# Minibinder design against an ABM domain-containing protein from Pleosporomycetidae

The site on this ABM domain-containing protein posed a problem of mixed chemistry. Its largely helical surface interspersed acidic, basic and hydroxyl-bearing side chains with nonpolar ones. A binder covering such a surface has to bury greasy atoms while giving partners to the polar groups it cuts off from water.

Target sequence: MAGAVHVIAFITAAPGKKDRILEVLVATAAKIKENEPDTLQYEFYWDEKNGQFVFIEKYKNSDAVTAHRGQPYYSEIKALAEAEQLLAAPIEARLIAPVGGFAR

Starting binder, an 89-residue minibinder: MSPLMLEILRKDLKHAKRRLREIAREFEEWERKGDVAEGRRKARKAVFGVRVFIRELREEVAEAGDPELAGLLEEAEYVADEVEKFIAQ

In silico complex, binder last:
């Protein structure tokens, strides 16, 4: 898919905060699904060994990325995570390029 | 830093300024309705969220070393300062 933007991201949970973060993420994903038709994939997984949520994200193009990052709830979640001290490390996100494979 | 990431950062910084101006306009609407206290509370919360976003962008802009992005960052911070002054009156 030409022009698509792929992101892998990591949220490292502070001790004892996994379930609270998951609650926030589930609520946010519902808002993304409702409001962001050009966010094509937004899946997150728990990495037990490293204490991290891992995100696999796909956007139609760079405008979709900015639309996602510009949502009111995007900024609100950042503020909430800070206020509740949910994270053990800064959120890490990387642009990645597809080089092979498939999805159904 | 990739050209794609530079483009995203540029758009994010311009969006942050637009969002801040929108917050100021939303605050003015609350003032017109006579609900200044509630409008101020909502506007402060929204500006704080944009401030956290701008702080994260600052780190990426420093990594990029791009003068245009640095200038856009300064503009976004200036607009945030002005909006905070405006809603605090």

All structures and binding outcomes described here came from computer prediction, and none was measured. A script chose the edits, and each candidate was built on the running best and compared with it. The starting design, which had no reliable modelled position on the target, was the first running best.

Candidate 1. For the variant with alanine in place of Leu57, in the binder's second helix, the predicted strength of binding shrank. Neither version could be placed on the target with confidence, so no particular contact accounted for the decline. Alanine removes most of leucine's nonpolar bulk, which may have been useful for packing. The edit was dropped.

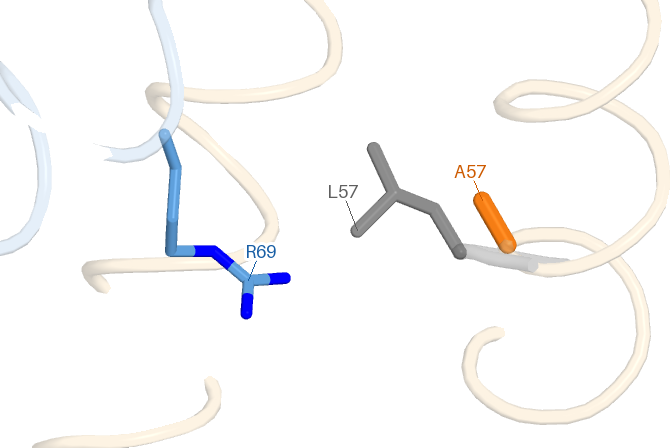
Alanine in place of binder Leu57 near target Arg69, with the old side chain in gray, the new one in orange and the target in blue. In every panel, a dashed line is a polar contact in that particular model; the description keeps to bonds found in a majority of the models.

Candidate 2. With lysine in place of Glu56, also in the binder's second helix, predicted binding weakened. The edit turned a negative charge positive, which could have spoiled an attraction to basic groups on the target. That was only an inference, since the binding arrangement was uncertain before and after. Glu56 stayed.

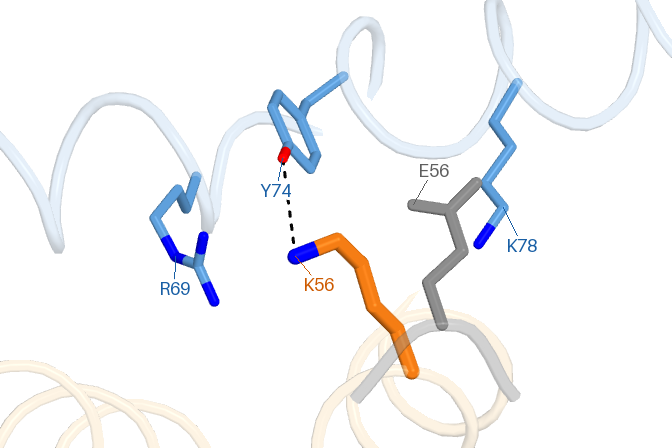
Lysine in place of binder Glu56, with target Arg69, Tyr74 and Lys78.

Candidate 3. Swapped into the running best, tyrosine in place of Leu4 impaired predicted binding. Near the start of the binder's first helix, a branched aliphatic side chain gave way to a larger, rigid ring bearing a hydroxyl. The ring may have been harder to accommodate, but neither model offered dependable contacts to check. Leucine was retained.

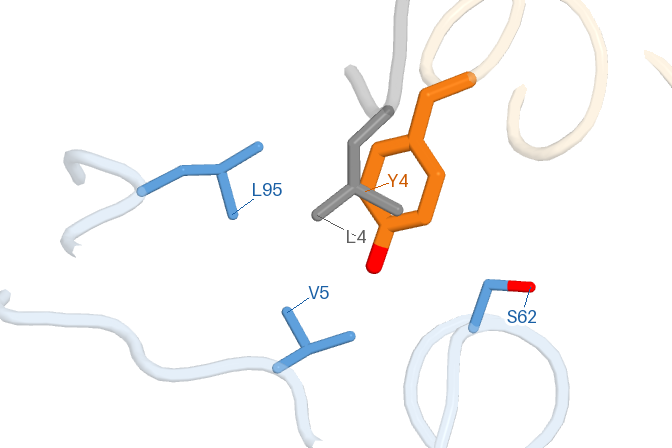
Tyrosine in place of binder Leu4, with target Val5, Ser62 and Leu95.

Candidate 4. For the variant with lysine in place of Asp12, in the binder's first helix, computed binding strength fell. A short acidic side chain became a long basic one, so either charge or size could have been responsible. The binder still lacked a well-defined position on the target, and the edit was discarded.

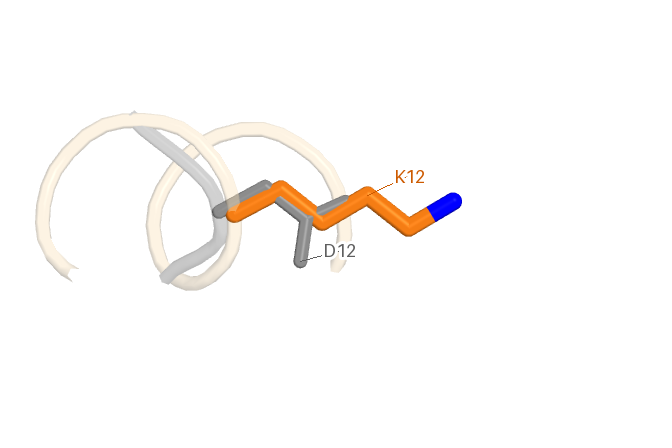
Lysine in place of binder Asp12, with the old binder laid onto the new pose and no target residue close enough to draw.

Candidate 5. With leucine in place of Arg55, in the binder's second helix, modelled binding weakened. Leucine can form neither the salt bridges nor the side-chain hydrogen bonds available to arginine. Both models were too uncertain to show whether such an interaction had been lost. The starting design remained the running best.

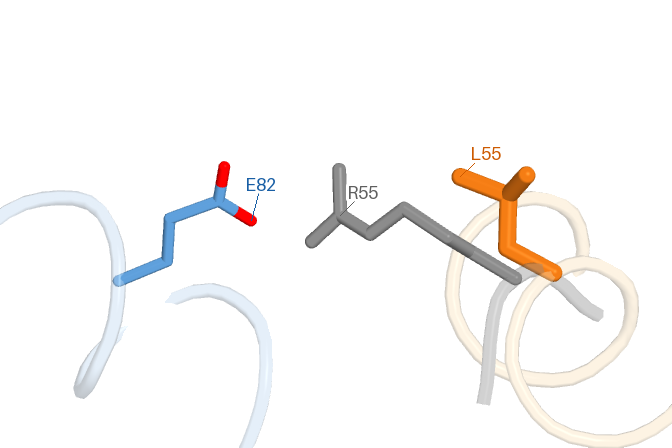
Leucine in place of binder Arg55, with target Glu82.

Candidate 6. Introduced into the running best, glutamine in place of Leu9 left predicted binding about the same. This position in the binder's first helix seemed to tolerate a polar amide, although a design with no settled binding mode was a weak test of tolerance. The edit brought no clear gain and was not carried forward.

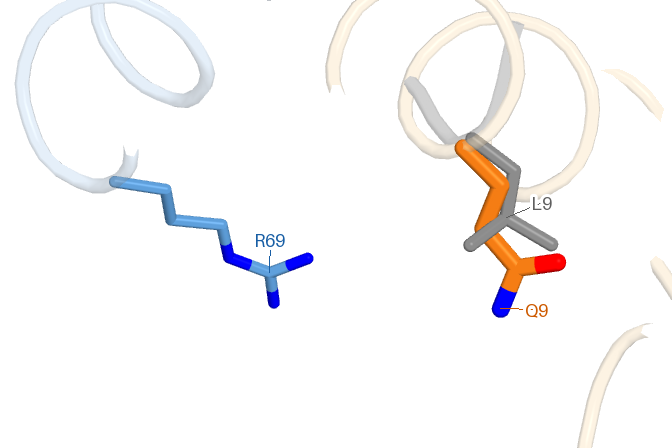
Glutamine in place of binder Leu9, with target Arg69.

Candidate 7. For the variant with glutamine in place of Asp12, the predicted strength of binding shrank. Again, neither version docked convincingly. A neutral and a positive replacement had now both fared worse at this first-helix position, suggesting that the binder benefited from aspartate's negative charge, its short reach or both. Asp12 was kept.

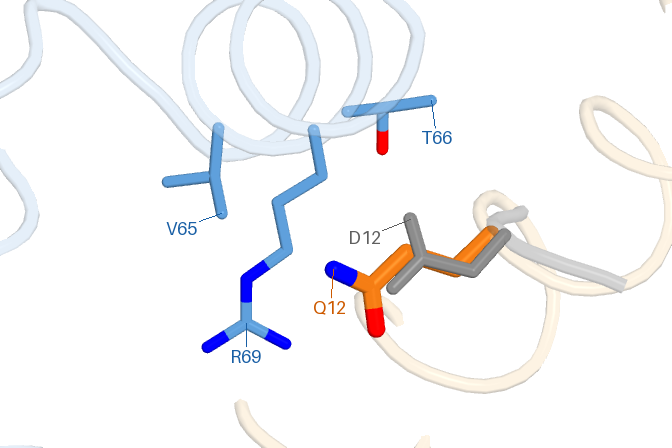
Glutamine in place of binder Asp12, with target Val65, Thr66 and Arg69.

Candidate 8. With lysine in place of Ala62, in the binder's second helix, predicted binding improved. The complex now took on a defined arrangement, yet binder Lys62 made no consistent contact with the target, so its contacts did not explain the gain. An indirect effect on the binder's helix or overall charge was possible. This candidate became the running best.

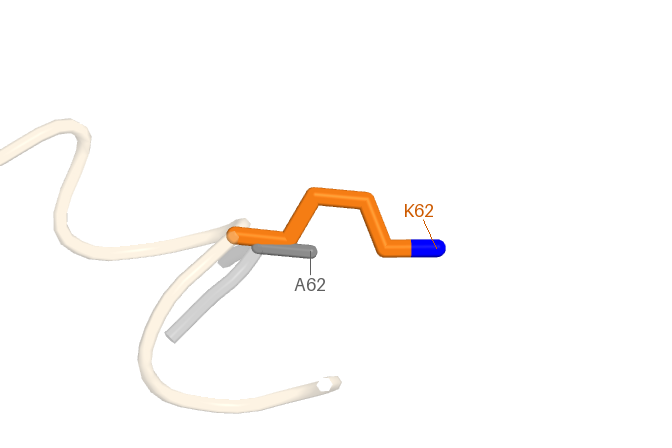
Lysine in place of binder Ala62, with no target residue close enough to draw.

Candidate 9. Placed in the running best, arginine in place of Glu22 impaired computed binding. The glutamate, in the binder's first helix, had no lasting contact with the target, but the variant could no longer be positioned reliably. No direct interaction explained this, though the charge reversal may have upset electrostatics within the binder. The edit was dropped.

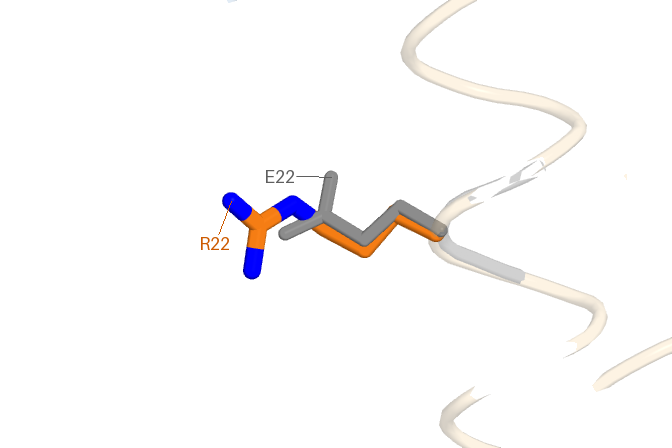
Arginine in place of binder Glu22, with the variant laid onto the earlier design's pose and no target residue close enough to draw.

Candidate 10. For the variant with histidine in place of Lys11, modelled binding strength fell sharply. From the binder's first helix, the lysine had hydrogen-bonded to target Ser62, formed a salt bridge with target Asp63 and rested against target Thr66. With histidine, the binding arrangement became uncertain. Being shorter and mostly uncharged at neutral pH, histidine probably could not reproduce the reach and charge that suited this polar patch. Lys11 stayed.

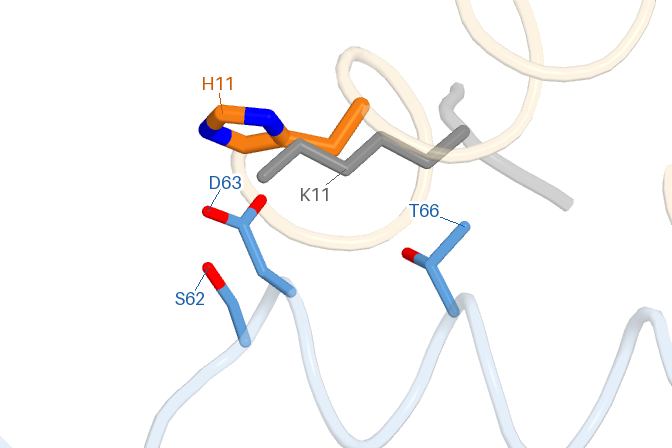
Histidine in place of binder Lys11, with target Ser62, Asp63 and Thr66.

Candidate 11. With tryptophan in place of Phe53, in the binder's second helix, predicted binding improved greatly. Phenylalanine had lain against target Tyr74 and Lys78, and tryptophan kept those contacts while also reaching target Arg69. The larger indole ring likely covered more of this surface, and its electron-rich face is a good match for arginine and lysine side chains. The running best now carried Lys62 and Trp53.

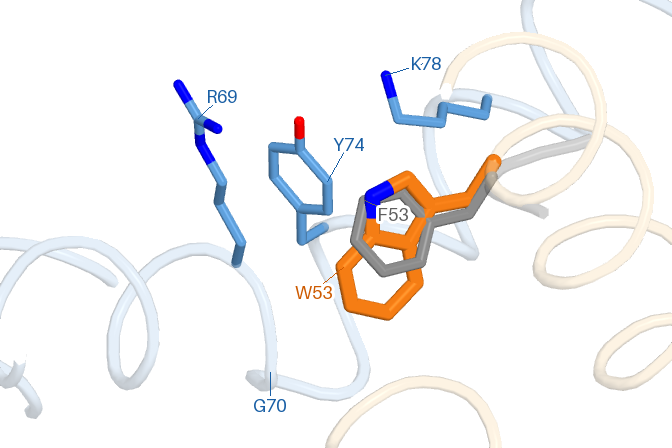
Tryptophan in place of binder Phe53, with target Arg69, Gly70, Tyr74 and Lys78.

Candidate 12. Swapped into the running best, valine in place of Ile8 severely impaired predicted binding. The isoleucine, in the binder's first helix, had packed against target Ser62, Val65 and Leu95. Valine only grazed target Ser62, Val65, Thr66 and Arg69, and no longer reached Leu95. Although just one carbon smaller, it apparently left this largely nonpolar patch underfilled. Isoleucine was retained.

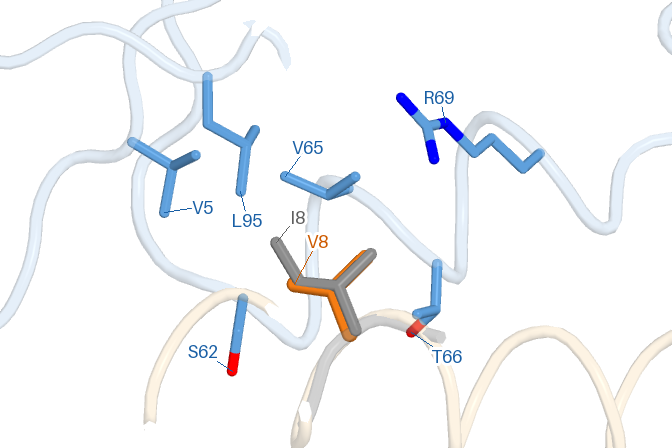
Valine in place of binder Ile8, with target Val5, Ser62, Val65, Thr66, Arg69 and Leu95.

Candidate 13. For the variant with leucine in place of Arg19, in the binder's first helix, computed binding strength dropped steeply. Arginine had leaned on target Pro72, whereas leucine met target Gly70 instead. That small shift did not readily explain so large a decline, and the loss of a long, charged side chain may have mattered in other ways. The edit was discarded.

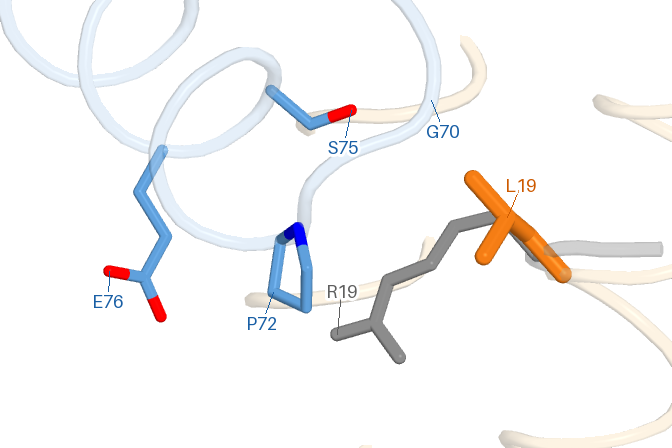
Leucine in place of binder Arg19, with target Gly70, Pro72, Ser75 and Glu76.

Candidate 14. With leucine in place of Gly49, in the binder's second helix, predicted binding improved by a wide margin. Glycine had only brushed target Ser75, Lys78 and Ala79. Leucine packed against target Pro72, Ser75 and Glu76, and gained a backbone hydrogen bond with Ser75. It probably filled space that glycine left empty, and may also have steadied the helix. Elsewhere, binder Lys11 gained packing against target Asp63, while binder Asp12 came to rest on target Thr66 and hydrogen-bonded to it. Packing was lost between binder Arg19 and target Pro72, binder Phe48 and target Glu82, and binder Val52 and target Lys78, so the interface appeared to have resettled. Leu49 joined Lys62 and Trp53 in the running best.

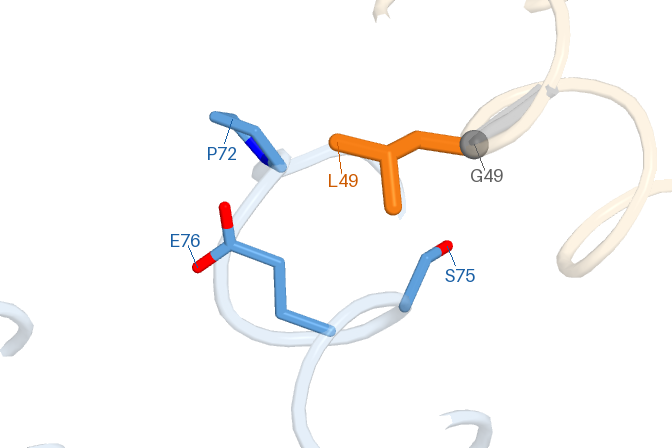
Leucine in place of binder Gly49, with the old binder laid onto the new pose and target Pro72, Ser75 and Glu76 drawn.

Candidate 15. Introduced into the running best, aspartate in place of Leu57 greatly impaired modelled binding. This second-helix leucine had made only light contact with target Arg69, and aspartate formed a salt bridge with it. However, binder Ile8, Lys11 and Asp12 lost their packing against target Ser62, Asp63 and Thr66, respectively. Since alanine had also fared worse here, leucine's nonpolar bulk may have helped hold the binder's helices in position, a role the new ion pair could not replace. Leu57 stayed.

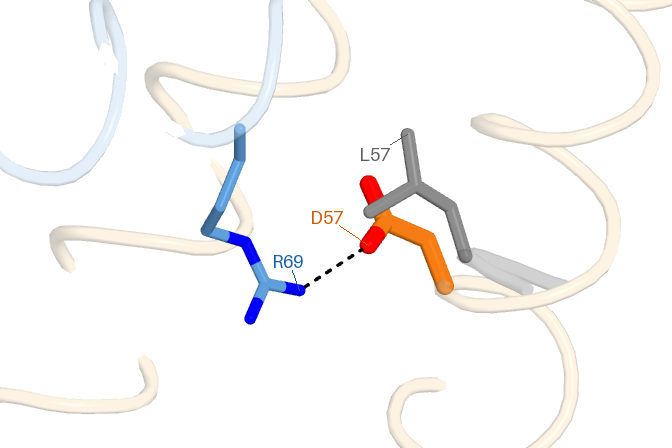
Aspartate in place of binder Leu57, with target Arg69.

Candidate 16. For the variant with phenylalanine in place of Leu9, in the binder's first helix, the predicted strength of binding shrank. Both side chains only skimmed target Arg69. The losses lay elsewhere, in the packing of binder Asp12 against target Thr66 and the salt bridge from binder Glu60 to target Arg69. Glutamine had been tolerated here in the starting design, so the bulky ring may have displaced its neighbours. The edit was dropped.

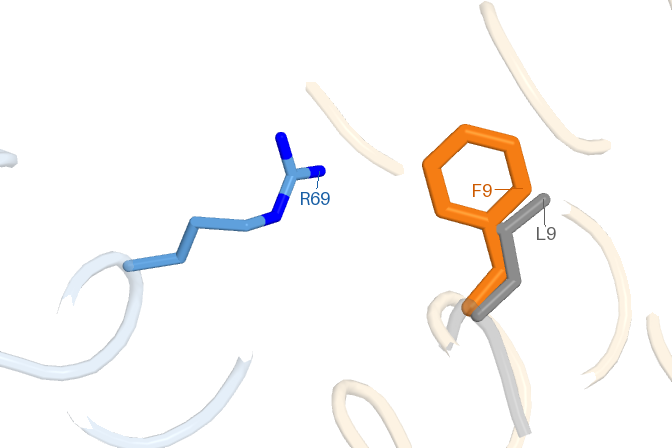
Phenylalanine in place of binder Leu9, with target Arg69.

The best design overall was candidate 14, which carried leucine in place of Gly49, tryptophan in place of Phe53 and lysine in place of Ala62. It was predicted to bind far better than the starting design, and its interface was modelled with confidence.

Final binder: MSPLMLEILRKDLKHAKRRLREIAREFEEWERKGDVAEGRRKARKAVFLVRVWIRELREEVKEAGDPELAGLLEEAEYVADEVEKFIAQ

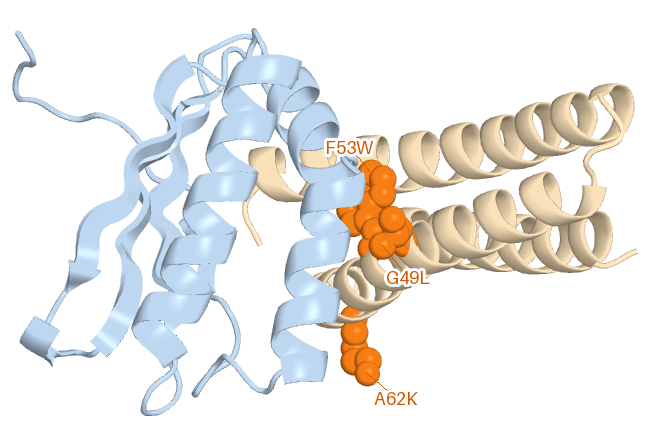
The whole final complex, with the target in pale blue, the binder in pale orange and the side chains that differ from the start as orange spheres.

On the binder's first helix, the predictions favored aliphatic side chains followed by charged ones. Binder Leu4, Met5 and Ile8 gathered around target Leu95, with Leu4 also covering target Val5 and Ile8 covering target Ser62 and Val65. Binder position 11 called for a long, positive lysine to meet target Ser62 and Asp63. Position 12 called for a short acid, which hydrogen-bonded to target Thr66 and paired with target Arg69. Binder Glu7 and His15, both untested, contacted target Ser62 and Thr66, respectively.

On the second helix, the largest predicted gains came from added bulk: leucine at binder position 49, against target Pro72, Ser75 and Glu76, and tryptophan at 53, which in the final model lay against target Arg69 and Gly70. Binder Phe48 and Val52 added packing on target Ala79 and Ser75. Complementary charges completed this face, pairing binder Arg55 with target Glu82, binder Glu60 with target Arg69, and binder Glu56 with target Lys78. Glu56 also hydrogen-bonded to target Tyr74.

The predictions disfavored shortening binder Ile8, putting aromatic rings at binder positions 4 and 9, and removing or reversing the charges at 11, 12, 55 and 56. They also favored keeping binder Arg19, Glu22, Leu57 and Lys62, despite their slight or absent contact with the target. Extra bulk helped only at particular positions, and a new salt bridge did not make up for lost packing.